A proline, set between a glycine and a methionine in a surface loop, is the landmark of this binding site on SorB, the cytochrome subunit of a sulfite dehydrogenase from Pseudomonadota. Facing it is an 89-residue minibinder of three helices. All structures and changes in binding described here come from computation, not from measurement.

Target sequence: MIHSLSRLGAFTAVTFALAAPAAFAQSNDEMLELGREVFLERAEPACGLCHTLADAETDGGIGPILDELQPSTDQVRLAVTLGVGPMQPYTDLSEEEIEALAFYVATVTGGTVSEEEEDAEAAE

Starting binder: SAFEARKTKEIVAFYNKNLDHYEGFRKFLIDQAKNKALSKAERTAPFHRYVAERKGQFDEHLAFRNEMMRLARAHGDKKLAFTVFLLLS

This is the structural model for those sequences.
Amino acid sequence: MIHSLSRLGAFTAVTFALAAPAAFAQSNDEMLELGREVFLERAEPACGLCHTLADAETDGGIGPILDELQPSTDQVRLAVTLGVGPMQPYTDLSEEEIEALAFYVATVTGGTVSEEEEDAEAAE
Amino acid sequence: SAFEARKTKEIVAFYNKNLDHYEGFRKFLIDQAKNKALSKAERTAPFHRYVAERKGQFDEHLAFRNEMMRLARAHGDKKLAFTVFLLLS
């Protein structure tokens, strides 16, 4: 399930992308709950140590205020997987945890949720 | 635009000037996360000490980043905002 989309990355796979709801193992509420848990507890260091995020009630002042940044799901995924500026990559998070975190942060700040995740939301 | 090009050059220059600071902080955080002998609370104290010892660099970075993002948004310049995200966030 986790890697099915990589097999659909072929150039003729647009039709298969429409038929690949496999990322939808969880409801939106379950993804938000997991994303918040990743943000507060599972990430090392905890994201709130550096970031303010109103929904999570954190007040970290070293990094951007996430409510003002309003990052997209793609931006969160990029930041946590590769690092951006002074922010380190988070190499111990699973793919599921990264996707839930990205969905959570983008959703609660009003950032853009990716088309893939929007398709999952519409299919619920 | 001439504005976007000028600000991008300023951002790149600031990034290069601070590269050792960024790489040092990233390495510190990665090493702390790998230290399984310590509890989460025990890892937090070294983090705060690291930041306090370098407060000037952290304050200067955040102020510059925030000003560049403010300018990008005030001009509606999405490309510049993304550059700030990639290099300074």

The proline is target P86, surrounded by binder Y22, F25 and H61. Nearby, binder R26 and L86 hydrogen-bond to the backbone of the same loop. Binder F47, V51, F58 and L62 gather around target I62, while binder K40 and R43 form salt bridges with target E44. Each variant is made from the best design so far, called the template, and ranked against it.

## Variant 1: L88P

Binder L88, in helix 3, only grazes target G85 and P86. Relative to the template, replacing it with proline makes the predicted interaction weaker, and L88 stays.

The proline rests against target G85, but the backbone hydrogen bond from binder L86 to G85 disappears, as does the contact of binder F85 with target V84. Proline has no amide hydrogen and restricts the backbone, so it probably distorts the end of the helix.

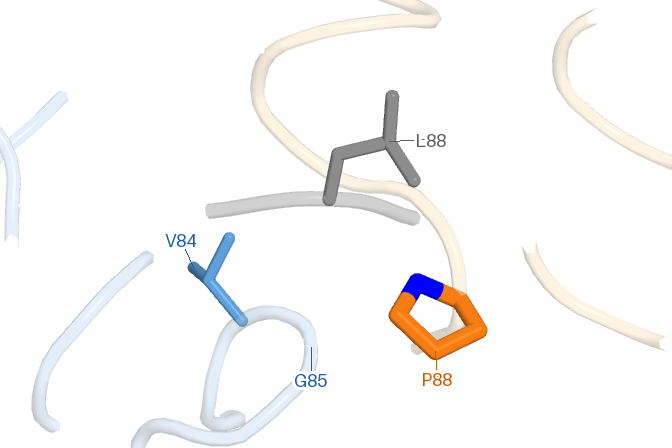
L88P beside target V84 and G85, with the old binder overlaid on the new pose, the old side chain gray, the new one orange and target residues blue. Throughout, dashed lines are the polar contacts of just the one model drawn; only those that persist from model to model count as bonds in the text.

## Variant 2: K40Y

Binder K40, in helix 2, forms a salt bridge with target E44 and a hydrogen bond to the backbone of E41. The binding prediction for tyrosine here is essentially no change, so the template stands.

Tyrosine gives up both interactions and brushes target A46 and L49, while binder T44 gains contact with L49. The new packing may offset the lost polar bonds, especially as binder R43 still pairs with target E44.

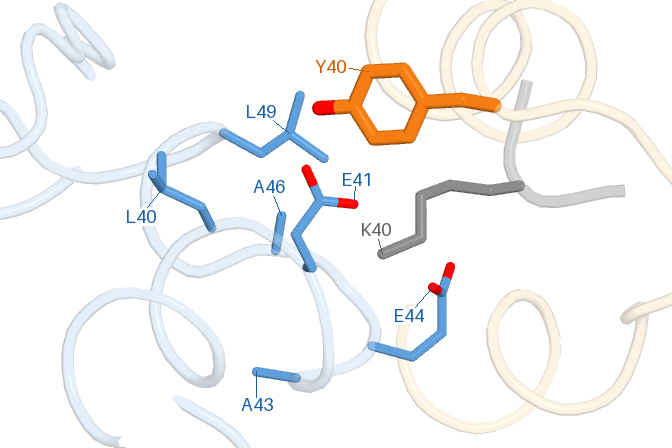
K40Y with target E41, E44, A46 and L49.

## Variant 3: L86F

Binder L86, in helix 3, joins target G85 through a hydrogen bond between their backbones. Its replacement by phenylalanine has no appreciable computed effect and is not kept.

The hydrogen bond survives, as befits an interaction that uses no side-chain atoms, and the ring reaches target L78. An added contact does not necessarily improve predicted binding.

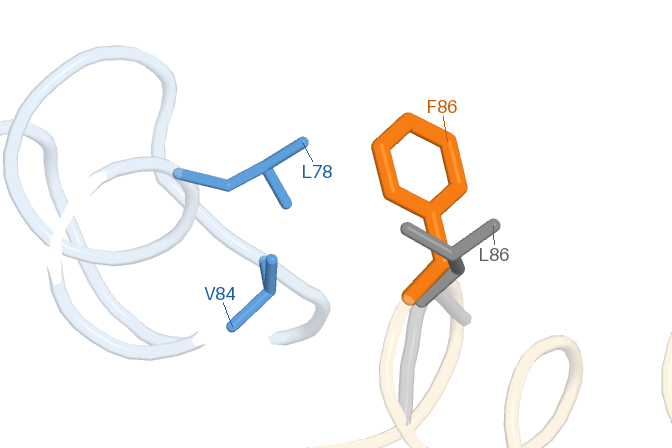
L86F with target L78 and V84.

## Variant 4: E4R

Binder E4, in helix 1, has no lasting contact with the target. Reversing its charge with arginine makes the predicted interaction stronger, and this variant becomes the template.

Arginine makes no lasting contact either, although binder F82 now lies against target L78. A more positive binder may suit this acidic target, but the contacts do not establish the reason.

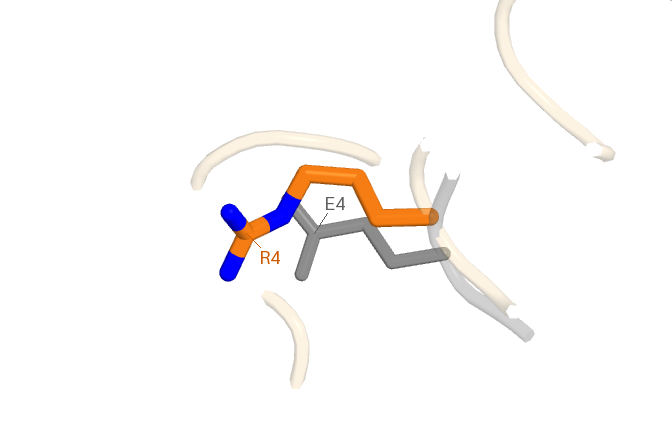
E4R, with no target residue near enough to be shown.

## Variant 5: L88I

Isoleucine replaces binder L88, which lightly touches target G85 and P86. The computed verdict on binding is little or no change, and leucine is retained.

Isoleucine skims target G85. Elsewhere, binder S89 meets target V84, and binder A33 parts from target E44. A branched aliphatic side chain of the same size appears to be an adequate substitute.

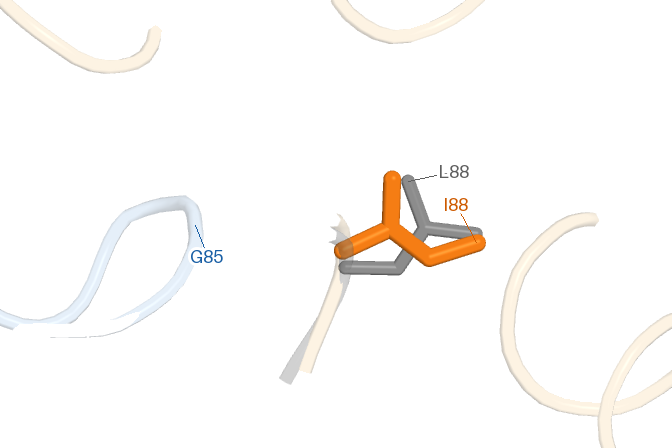
L88I beside target G85.

## Variant 6: F58M

Binder F58, in helix 2, belongs to the nonpolar cluster around target I62. Methionine in its place is modelled as roughly neutral and is not carried forward.

Methionine touches target I62 only faintly, and binder F82 loses its contact with target L78. Neighbors such as binder F47 and V51 probably cover the isoleucine well enough to make this ring dispensable.

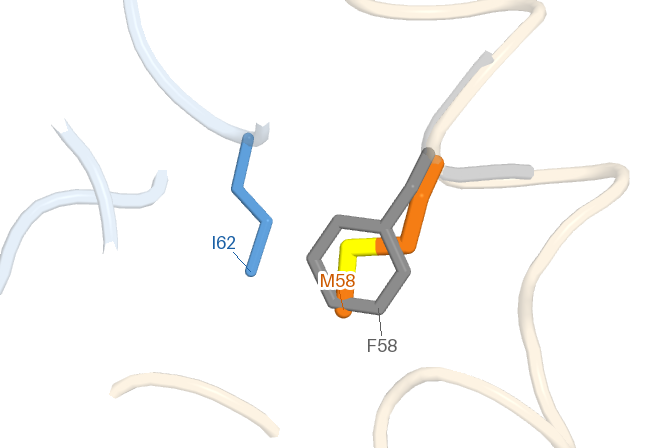
F58M beside target I62.

## Variant 7: L88M

Binder L88, at the fringe of target G85 and P86, is replaced by methionine. Compared with the template, this variant is predicted to bind more weakly, and it is set aside.

Methionine keeps the same glancing contacts. Binder A33 leaves target E44, but that also happens with the tolerated L88I, so the contacts do not explain the loss. Possibly the position prefers a branched side chain to a more flexible one.

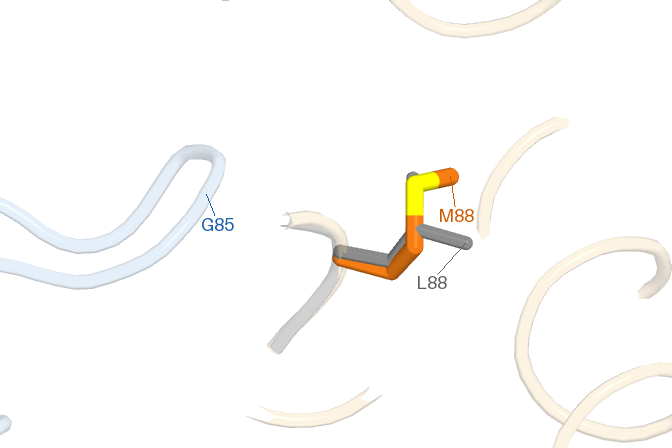
L88M beside target G85.

## Variant 8: F85M

Binder F85, in helix 3, lies against Q75 in a target helix and V84 in the following loop. The prediction for methionine here is a large loss of binding, so phenylalanine remains.

Methionine contacts target L69 and Q75 but no longer V84. Binder F82 moves from target L78 to Q75, and the backbone bond between binder L86 and target G85 is lost. The broad, rigid ring probably seats helix 3 in a way that a flexible chain cannot.

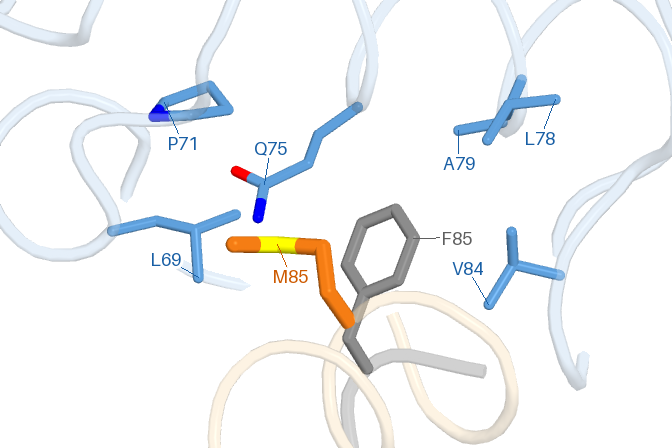
F85M among target L69, Q75, L78, A79 and V84.

## Variant 9: Y22I

Binder Y22, in helix 1, rests on target P86. Its replacement by isoleucine is computed to be favorable and joins E4R in the template.

Isoleucine keeps the contact, and binder R26 now also presses against target P86. A compact nonpolar side chain may fit the proline ring while leaving the arginine room to approach.

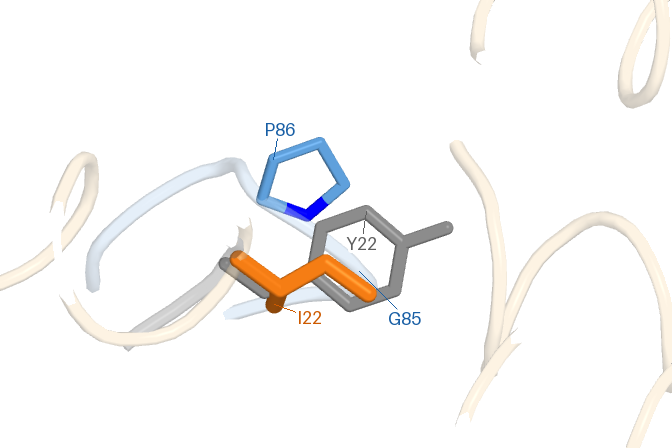
Y22I with target G85 and P86.

## Variant 10: A13E

Binder A13, in helix 1, makes no consistent contact with the target. Glutamate here leaves the predicted interaction neither clearly stronger nor weaker, and alanine stays.

The glutamate also remains clear of the target. Its added negative charge is tolerated, which cautions against explaining E4R by net charge alone.

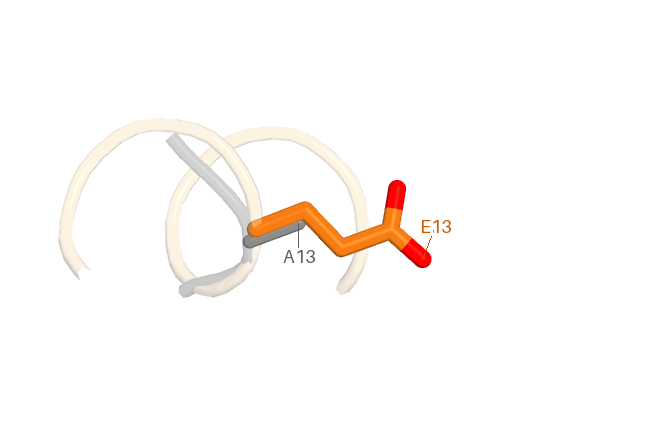
A13E, with no target residue close enough to appear.

## Variant 11: L62K

Binder L62, in helix 2, sits against target I62 and G63. The binding prediction for lysine here is a gain, and the template acquires L62K.

Lysine hydrogen-bonds to the backbone of target G61. Binder R65 adds a hydrogen bond to the backbone of target I62 and contact with G63, while binder F85 reaches target L69. Glycines leave a loop's carbonyl oxygens accessible, which probably explains why a long hydrogen-bond donor suits this spot better than leucine.

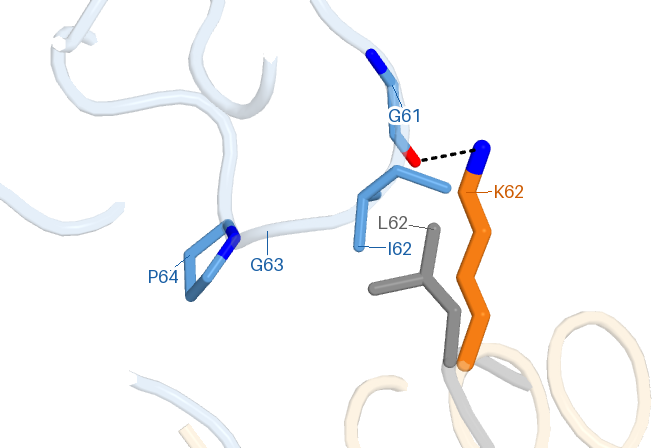
L62K along target G61, I62, G63 and P64.

## Variant 12: I22E

Glutamate replaces binder I22, which lies on target P86. The modelled effect is strongly unfavorable, and isoleucine is retained.

Glutamate finds no stable contact, and the binder shifts on the target. Binder F25 leaves target P86, and binder R26 loses its packing with target G83 and its hydrogen bond to G85. New contacts along helix 2 evidently fail to compensate. A carboxylate is costly to bury against proline, and the target's negative charge may add to the penalty.

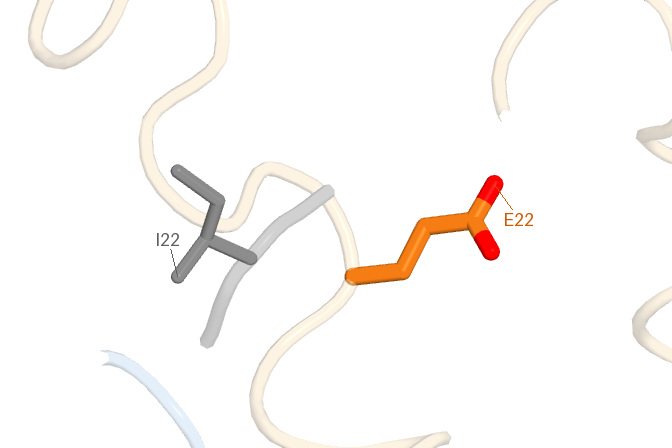
I22E, with the old binder overlaid on the new pose and no target residue near enough to be shown.

## Variant 13: F85V

Binder F85, now touching target L69, Q75 and V84, is replaced by valine. Relative to the template, the predicted interaction becomes much weaker, and the replacement is dropped.

Valine scarcely reaches target L69 and V84 and loses Q75. Together with F85M, this suggests that nonpolar character is insufficient here and that the size and shape of the ring matter.

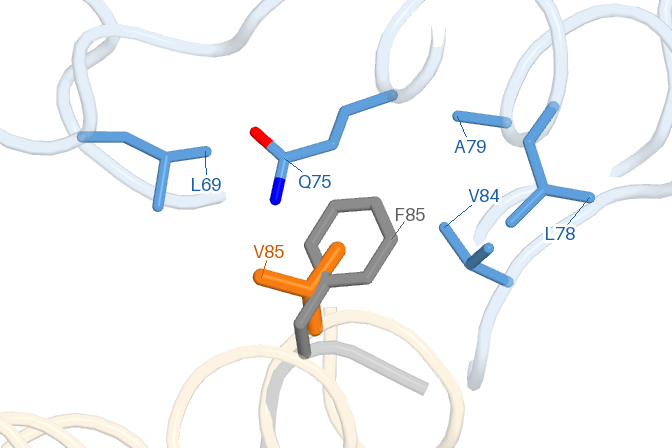
F85V among target L69, Q75, L78, A79 and V84.

## Variant 14: L87F

Binder L87, in helix 3, makes only marginal contact with target G85. For phenylalanine, the computed result is about the same binding, so the template is unchanged.

The ring merely brushes target G85 and P86, and binder K40 loses a hydrogen bond to the backbone of target A43. The extra bulk seems to find little surface to cover.

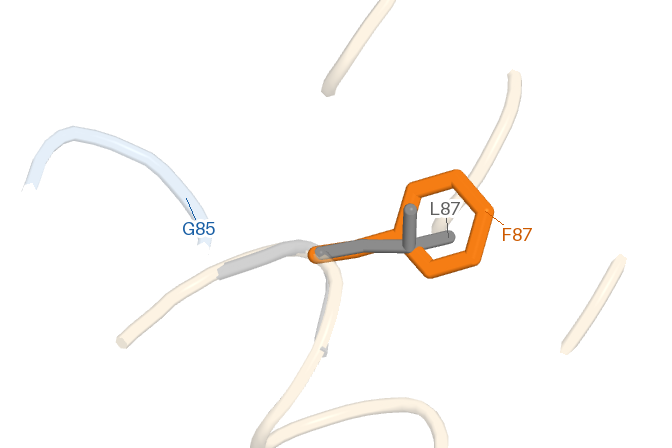
L87F beside target G85.

## Variant 15: R73K

Binder R73, in helix 2, hydrogen-bonds to the backbone of target E68 and L69 and also leans on L69. Lysine in its place has no notable predicted effect, and arginine stays.

Lysine keeps only the bond to target E68. A positive donor at this edge may be sufficient, although the comparison does not show whether charge is required.

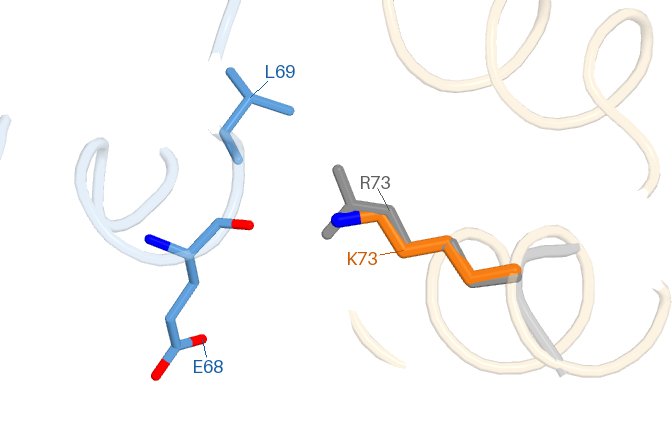
R73K with target E68 and L69.

## Variant 16: F82H

In the present template, binder F82 in helix 3 only skims target Q75 and L78. Histidine leaves the modelled interaction about as strong as before and is not adopted.

It retains a faint contact with target Q75. The position is probably too peripheral for a smaller, more polar ring to matter.

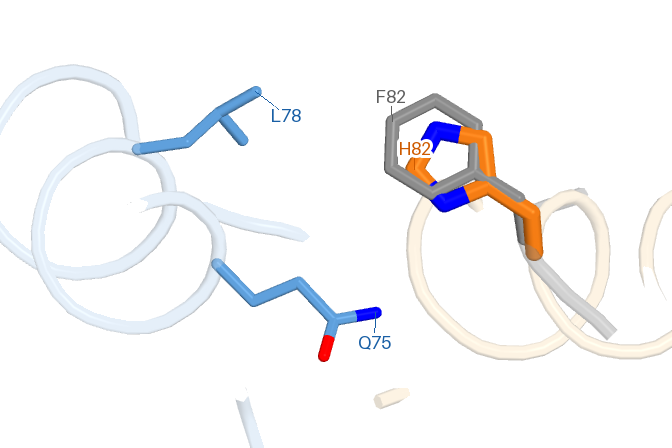
F82H with target Q75 and L78.

## Variant 17: S89F

Binder S89, the terminal residue just beyond helix 3, touches target P64. The expected consequence of phenylalanine here is a loss of binding, so serine remains.

The new ring contacts target P64, L69 and V84. However, binder F85 exchanges target L69 for L78 and A79, and binder F25 loses target I62. The added ring may compete with binder F85 for the same surface, disturbing more useful packing than it supplies.

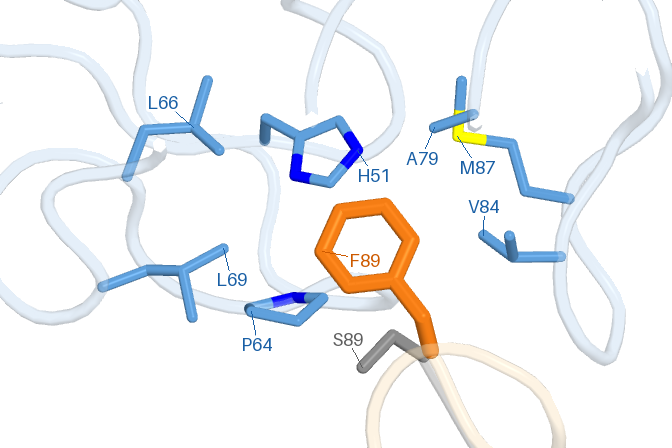
S89F among target residues including P64, L69, A79 and V84.

## Variant 18: F82L

Leucine replaces binder F82, which lightly contacts target Q75 and L78. The replacement is computed to be about neutral, and the template keeps phenylalanine.

Leucine just reaches target Q75, while binder R26 gains a hydrogen bond to the backbone of target L82. As with histidine, the result suggests that this binder position contributes little through its side chain.

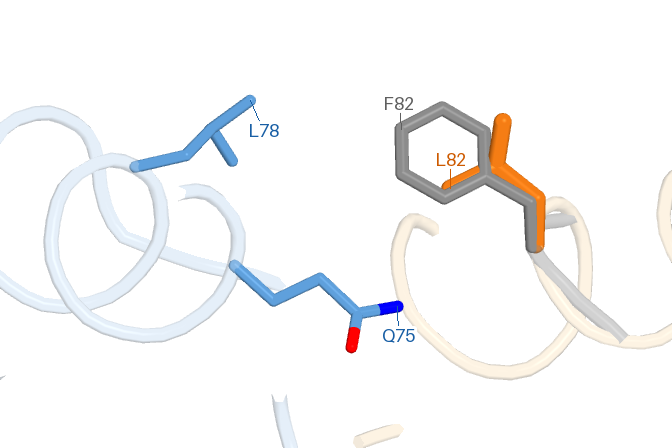
F82L with target Q75 and L78.

## The resulting design

The highest-ranked design carries E4R, Y22I and L62K. It is predicted to bind far better than the starting binder, and its interface is modelled with confidence.

Final binder: SAFRARKTKEIVAFYNKNLDHIEGFRKFLIDQAKNKALSKAERTAPFHRYVAERKGQFDEHKAFRNEMMRLARAHGDKKLAFTVFLLLS

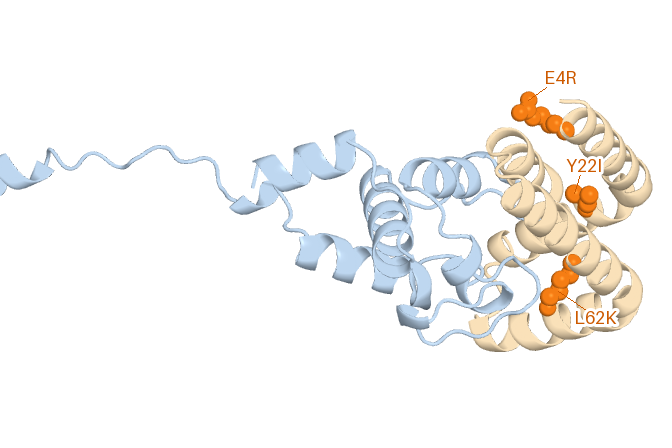
The final complex, with the target pale blue, the binder pale orange and the side chains changed by E4R, Y22I and L62K as orange spheres.

## What the target asks of a binder

The predictions favor well-fitted nonpolar side chains in three places. Binder position 85 does best with phenylalanine against target L69, Q75 and V84. Position 22 favors isoleucine over tyrosine on target P86, alongside binder F25 and H61. Around target I62 lie binder F25, F47, V51 and F58, of which F58 tolerates methionine.

They also favor hydrogen bonds to the target's exposed backbone. Lysine at binder position 62 outranks leucine, and binder R26, R65, R73 and the backbone of L86 supply related bonds. Binder K40 and R43 pair with target E44, although K40 is replaceable. The roles of binder residues never varied, including R26, R43 and R65, rest on modelled contacts alone. Arginine is favored at binder position 4 for reasons that remain uncertain.

The predictions argue against glutamate at binder position 22, methionine or valine at 85, proline or methionine at 88, and phenylalanine at 89. They give no reward for extra aromatic bulk at 86 or 87, and instead favor a binder that preserves its nonpolar fit while offering hydrogen-bond donors to the target's loops.